# A nanobody against the strands and tail of a FeoA-like domain

This site asks a binder to cover exposed nonpolar side chains while satisfying the glutamates beside them and the backbone of a neighbouring loop. The target is a bacterial ferrous iron transporter FeoA-like domain-containing protein, and the binder is a nanobody. All structures and binding effects here are a prediction model's presumably reasonable guesses, and none is measured.

Target sequence: MTSLAMVPPDSTAVVAALPRSHGLAKRLIALGLNPGAEVRVLQNRGGGPLIVEVHGARLALGRGQAARVAVELVGSPELGSVVRLPQAEEPGGGG

Starting nanobody: DVQLQASGGGSVQAGGSLRLSCVASQNILSFWIMGWYRQVPGSQRERVALILKRSIAYAGSVEGRFTISRDNAKNSIYLQMNNLKPEDSAVYYCRALGENVYWGQGTQVTVSS

Numbering runs sequentially along each chain, not by an antibody scheme. The target presents Val14, Glu38, Glu72 and Val74 on strands, and a loop from Leu79 to Leu85 in its C-terminal tail. Each trial changes the parent, meaning the best binder so far, and residues belong to the binder unless assigned to the target.

## CDR1 and CDR2 across the strands

Versus the parent, Ser30Asp/Arg54Ser is predicted to bind far worse. Ser30 has no steady contact, whereas Arg54 makes backbone hydrogen bonds with target Glu38 and Leu85, despite lying near the like charge of target Arg84. The variant has no reliable pose, so neither change can be singled out.

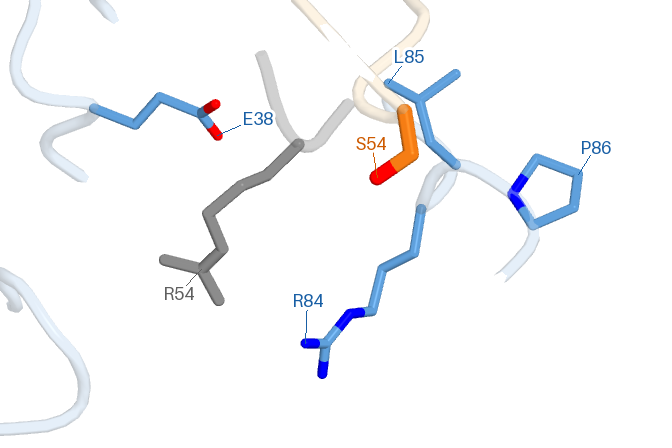
Arg54Ser, overlaid on the parent's pose near target Glu38, Arg84 and Leu85, with the old side chain gray, the new one orange and target residues blue. Throughout, dashed lines are the polar contacts of just the one model drawn; the text goes by what most predictions agree on, which may be fewer bonds.

If Trp32Pro/Ile33Val/Leu50Phe is introduced, binding is expected to weaken greatly. In the parent, Trp32 covers target Ala16, Pro35 and Gly36, Ile33 meets target Val14 and Glu72, and Leu50 rests on target Val74. Reshaping three nonpolar contacts at once may be too much, as the model cannot place the variant with confidence.

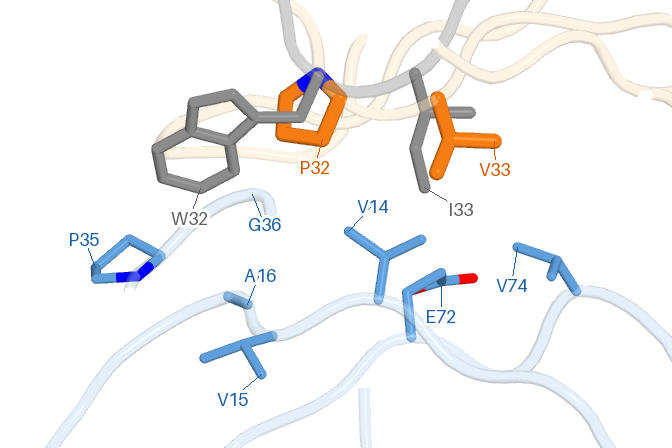
Trp32Pro/Ile33Val beside target Val14, Ala16, Pro35 and Glu72.

Scoring Leu50Val/Ser55Arg suggests much poorer binding, with no dependable pose. Valine shortens the reach toward target Val74. Arginine could in principle pair with target Glu38, but may be too long for the spot where Ser55 hydrogen-bonds to it.

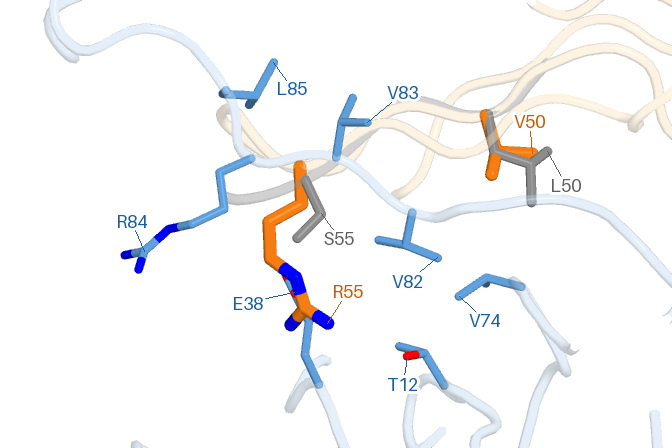
Leu50Val/Ser55Arg, overlaid on the parent's pose near target Glu38 and Val74.

Against the parent, Ser55Thr/Ala57Ile is predicted to bind worse. Thr55 keeps the hydrogen bond to target Glu38, and Ile57 extends alanine's contact with target Val74 to Gly75 and Val82. Framework Glu63 also gains packing against target Ser81. These added contacts do not explain the decline.

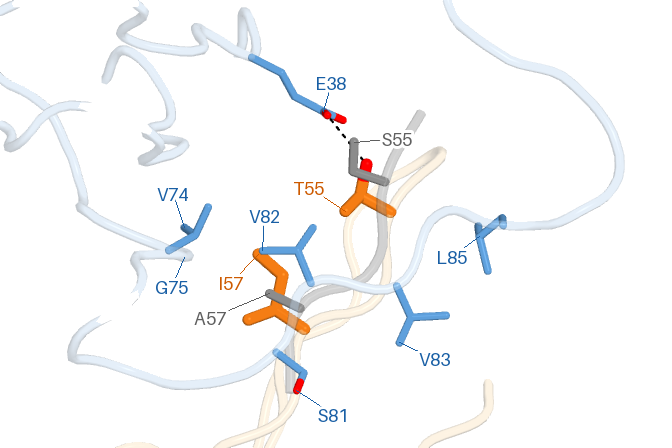
Ser55Thr/Ala57Ile beside target Glu38, Val74, Gly75 and Val82.

With Lys53Arg/Arg54Gln/Glu99Pro, modelled binding weakens sharply and the pose becomes uncertain. Lys53 only grazes target Glu38 and Leu85, and Glu99 in CDR3 has no steady partner. Arg54 is the most engaged of the three, though proline could also distort CDR3.

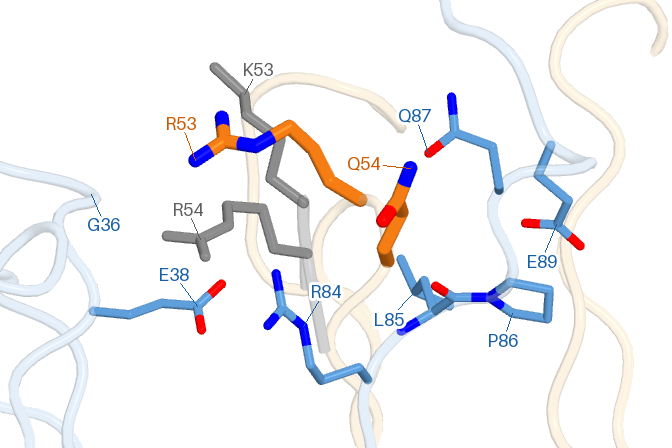
Lys53Arg/Arg54Gln, overlaid on the parent's pose near target Glu38, Arg84 and Leu85.

Scoring Trp32Tyr/Leu50Gln points to much poorer binding, and no convincing pose emerges. Tyrosine offers a smaller ring to target Pro35 and Gly36, while glutamine replaces leucine's hydrocarbon contact with target Val74. An amide plausibly suits that nonpolar surface poorly.

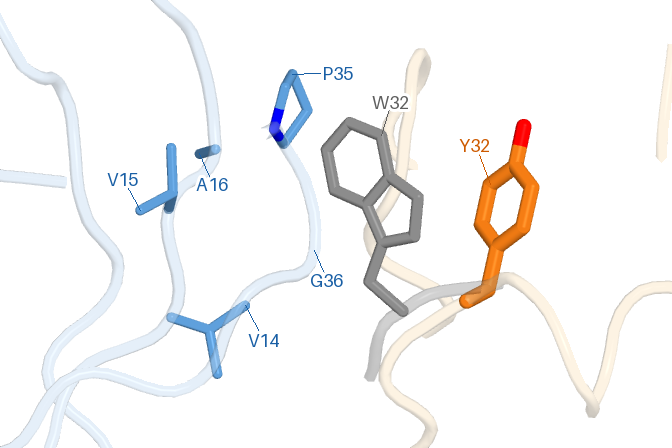
Trp32Tyr, overlaid on the parent's pose near target Ala16, Pro35 and Gly36.

## CDR2 along the target's tail

Versus the parent, Ala57Val/Tyr58Ile is predicted to bind better. Val57 keeps the contact with target Val74 and adds Gly80 and Val82, perhaps filling a small nonpolar gap between strand and tail. Ile58 loses tyrosine's backbone hydrogen bond to target Ser81 and only brushes the loop, while Leu52 slips off target Val74. Both changes carry forward, with the credit undivided.

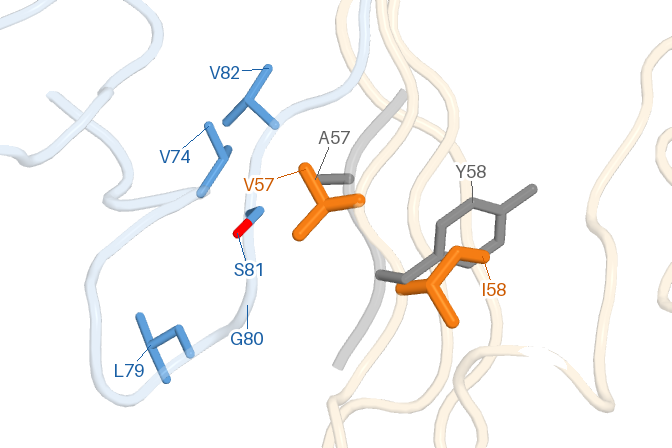
Ala57Val/Tyr58Ile beside target Val74, Gly80, Ser81 and Val82.

If Lys53Glu/Ser55Ile is introduced, binding is expected to fall steeply, and the model settles on no pose. Lys53 is peripheral, lightly touching target Glu38, Leu85 and Gln87. Isoleucine lacks the hydroxyl that Ser55 offers to target Glu38, which may leave that carboxylate covered but unsatisfied.

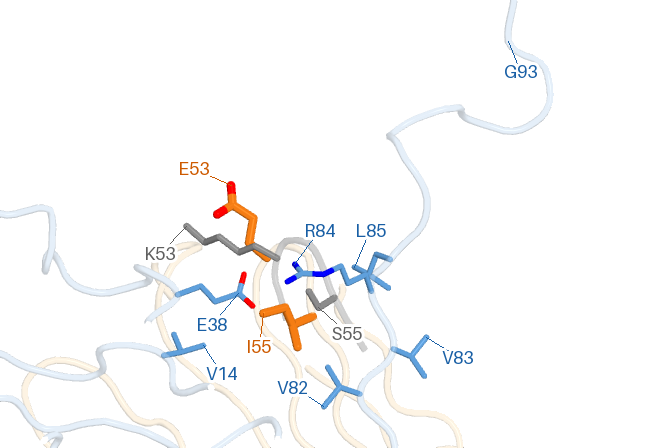
Lys53Glu/Ser55Ile beside target Glu38, Arg84 and Leu85.

Scoring Trp32Phe/Leu52Gly suggests far poorer binding, without a trustworthy pose. Phenylalanine retains a ring for target Pro35 and Gly36. Glycine, however, removes the side chain that lies against target Val14 and Glu38, and could also loosen CDR2.

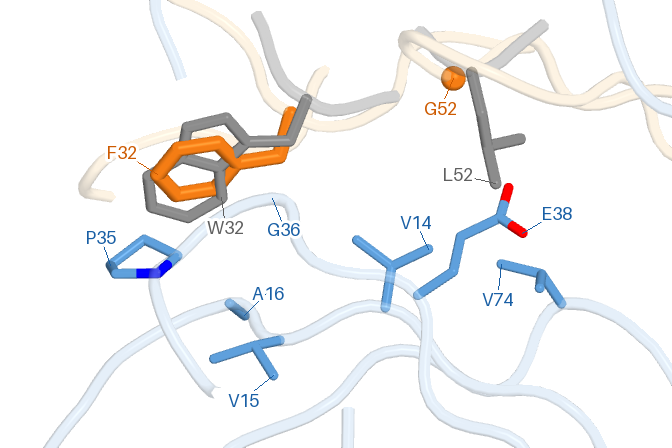
Trp32Phe/Leu52Gly beside target Val14, Pro35, Gly36 and Glu38.

Compared with the parent, Lys53Glu/Ile56Thr/Ala59Pro is predicted to bind better, and becomes the new parent. Thr56 preserves isoleucine's backbone hydrogen bond to target Val83 and its packing on Leu85. Glu53 stays peripheral, and Pro59 skims target Leu79 and Gly80. Leu52 regains target Val74, while framework Arg47 loses a hydrogen bond to the target's Leu79 backbone.

Proline may stiffen this stretch, though the contacts offer no clear cause. Since Glu53 is tolerated here, Ser55Ile is the likelier liability in their earlier pairing.

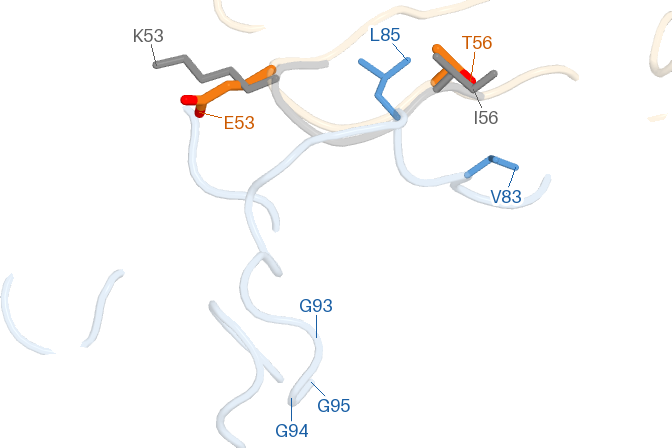
Lys53Glu/Ile56Thr beside target Val83 and Leu85.

## Around the two glutamates

With Ile33Val/Arg54Leu/Ile58Thr, computed binding weakens greatly. Leu54 removes the like-charge pairing with target Arg84, keeps the backbone bond to Leu85 and adds one to Glu38, and packs against target His55 instead of Gln87. Thr58 restores the backbone bond to target Ser81. Meanwhile Val33 holds target Val14 but loses Glu72, and Leu52 leaves target Val74. The lost packing may outweigh the new hydrogen bonds.

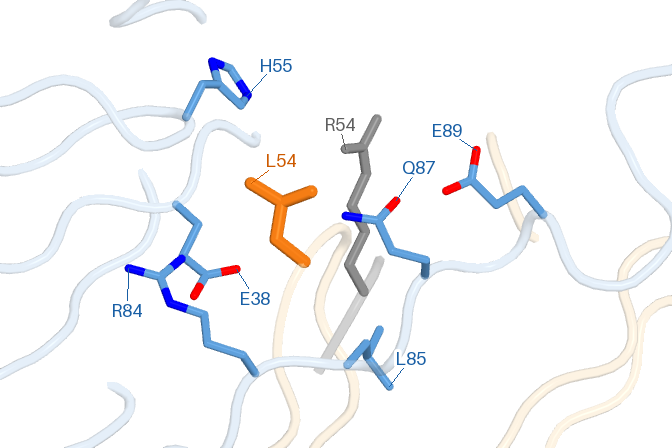
Arg54Leu beside target Glu38, His55, Arg84 and Leu85.

Scoring Ser55Met/Thr56Ile suggests much poorer binding, and the pose is unresolved. Ile56 simply restores a residue that earlier parents use against target Val83 and Leu85. Suspicion therefore falls on methionine, which is larger than serine and cannot replace its hydrogen bond to target Glu38.

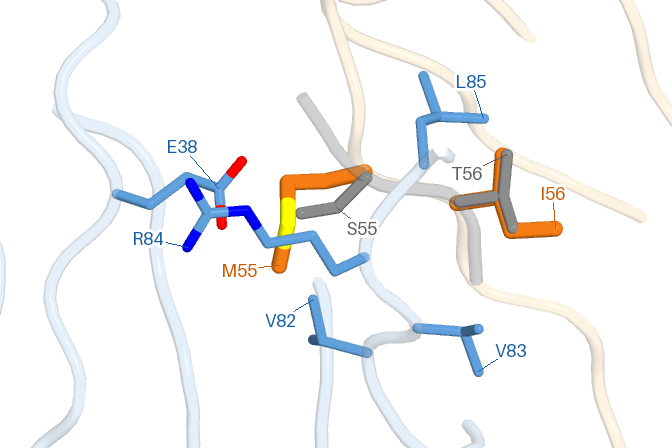
Ser55Met/Thr56Ile, overlaid on the parent's pose near target Glu38, Val83 and Leu85.

Versus the parent, Ile33Tyr/Ser55Asp/Thr56Val is predicted to bind far worse, with no reliable placement. Valine resembles threonine in shape and could still meet target Leu85. More plausibly, tyrosine crowds target Val14 and Glu72, or aspartate repels target Glu38 where serine supplies a hydrogen bond.

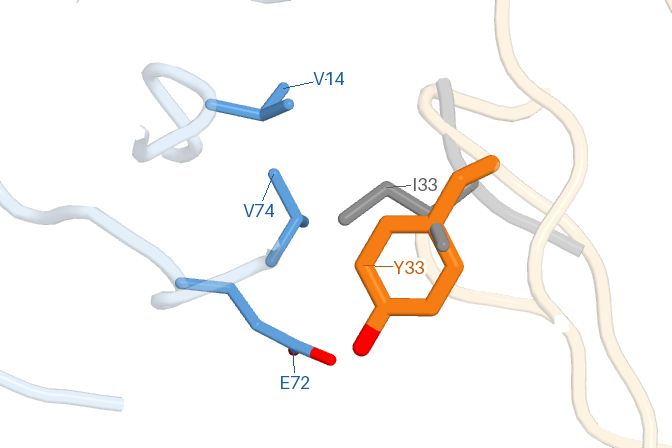
Ile33Tyr, overlaid on the parent's pose near target Val14, Glu72 and Val74.

If Trp32Tyr/Arg54Glu is introduced, binding is expected to weaken markedly, and confidence in the pose is lost. Glutamate looks complementary to target Arg84, but target Glu38 is also nearby, and Arg54's packing on target Gln87 is put at risk. The tyrosine replacing tryptophan over target Pro35 could equally be responsible.

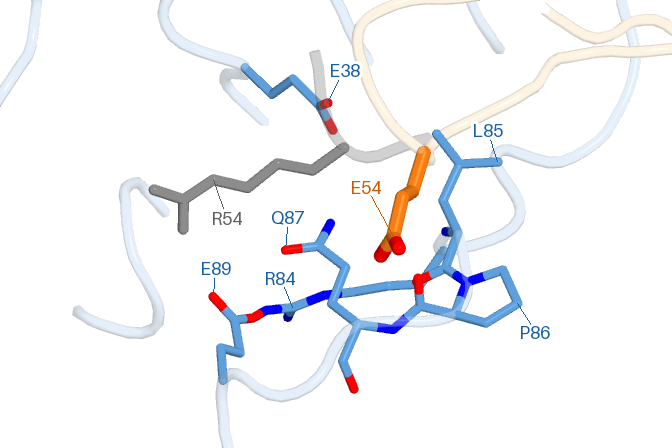
Arg54Glu, overlaid on the parent's pose near target Glu38, Arg84 and Gln87.

Scoring Leu52Tyr/Glu53His/Leu97Asn indicates far poorer binding, with no settled pose. Glu53 contributes little direct contact, but Leu52 lies among target Val14, Glu38 and Val74, where a rigid ring may not fit. Asparagine also removes the nonpolar surface that Leu97 sets against target Glu72.

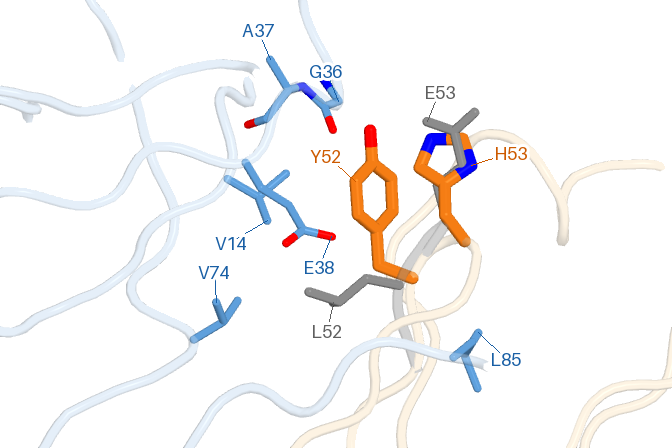
Leu52Tyr/Glu53His, overlaid on the parent's pose near target Val14, Glu38 and Val74.

Against the parent, Ile58Thr/Arg95Tyr is predicted to bind much worse. Thr58 again forms the backbone bond to target Ser81, and Arg54 regains one to target Glu38. Tyr95, however, makes only glancing contact with target Glu72, where arginine forms a salt bridge. Losing that charge pair is a likely cause, though Thr58 appears in both this setback and an earlier one.

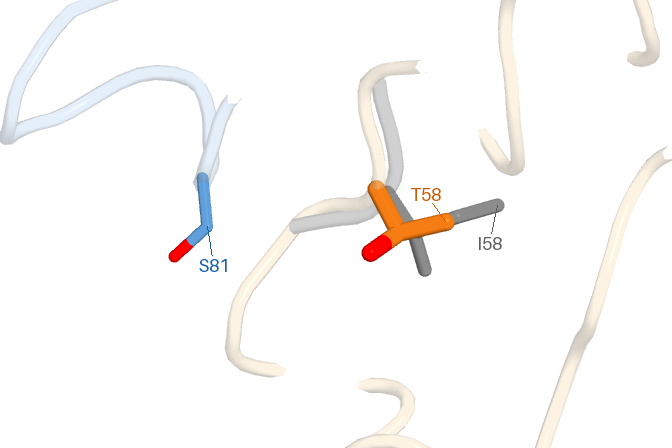
Ile58Thr beside target Ser81.

## The nonpolar contacts of CDR1 and CDR2

With Trp32Phe/Leu52Met, binding is predicted to improve, and both changes are kept. Phe32 stays on target Pro35 and Gly36 but gives up Ala16. Met52 keeps target Val74 while releasing Val14 and Glu38. The reduced contacts do not explain the gain, although flexible methionine may fit with less strain. The result also suggests that glycine was the problem in Trp32Phe/Leu52Gly.

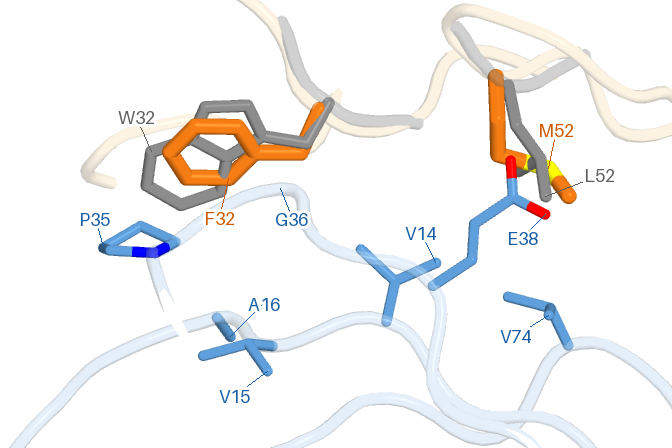
Trp32Phe/Leu52Met beside target Val14, Pro35, Gly36 and Val74.

Scoring Ile51Ser/Arg54Gly/Val57Leu suggests much poorer binding, and the model finds no convincing pose. Serine removes the bulk that Ile51 sets against target Leu85, and glycine may loosen the backbone that bonds to that same residue. Leucine could overfill Val57's space among target Val74, Gly80 and Val82.

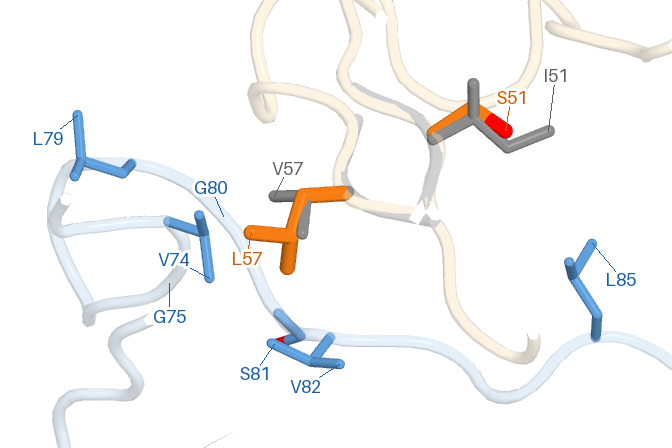
Ile51Ser/Val57Leu, overlaid on the parent's pose near target Val74, Val82 and Leu85.

## The resulting interface

The best design carries Trp32Phe/Leu52Met/Lys53Glu/Ile56Thr/Ala57Val/Tyr58Ile/Ala59Pro. It is predicted to bind far better than the starting nanobody, and its modelled interface is confident.

Final nanobody: DVQLQASGGGSVQAGGSLRLSCVASQNILSFFIMGWYRQVPGSQRERVALIMERSTVIPGSVEGRFTISRDNAKNSIYLQMNNLKPEDSAVYYCRALGENVYWGQGTQVTVSS

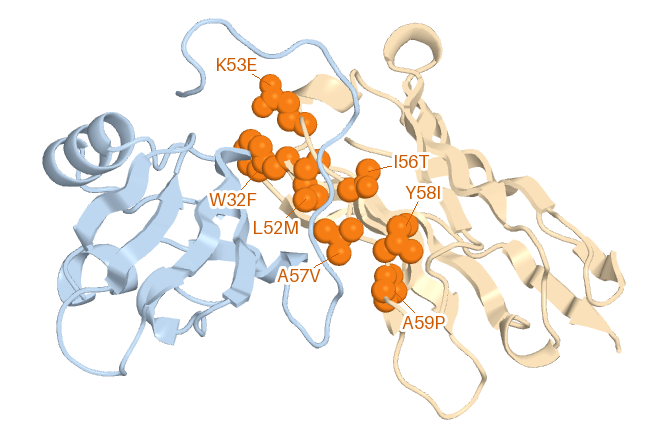
The whole final complex, with the target pale blue, the binder pale orange and side chains that differ from the start as orange spheres.

## What this target wants

The predictions favor compact or flexible nonpolar side chains around target Val74, supplied by Leu50, Met52 and Val57, with Arg47 hydrogen-bonding to its backbone. They also favor Phe32 over target Pro35 and Gly36, and Ile33 against target Val14 and Glu72.

Each target glutamate keeps a polar partner in the favored designs. Glu38 takes the small hydroxyl side chain of Ser55, and Glu72 takes a salt bridge from Arg95, with Leu97 alongside. The target's tail pairs backbone to backbone, Val83 with Thr56 and Leu85 with Arg54, while Ile51 and Thr56 pack against Leu85. Positions 53 and 59 touch only lightly and accept change.

Because changes come in groups, the cautions are inferences. The predictions disfavor bulky or charged residues at 55, glycine or tyrosine at 52, anything larger than valine at 57, and loss of Arg95. Every variant that replaces Leu50, Ile33 or Arg54 fares much worse, even when it relieves Arg54's apparent charge conflict. Extra contacts alone, including the backbone bond to target Ser81, are a poor guide to predicted binding.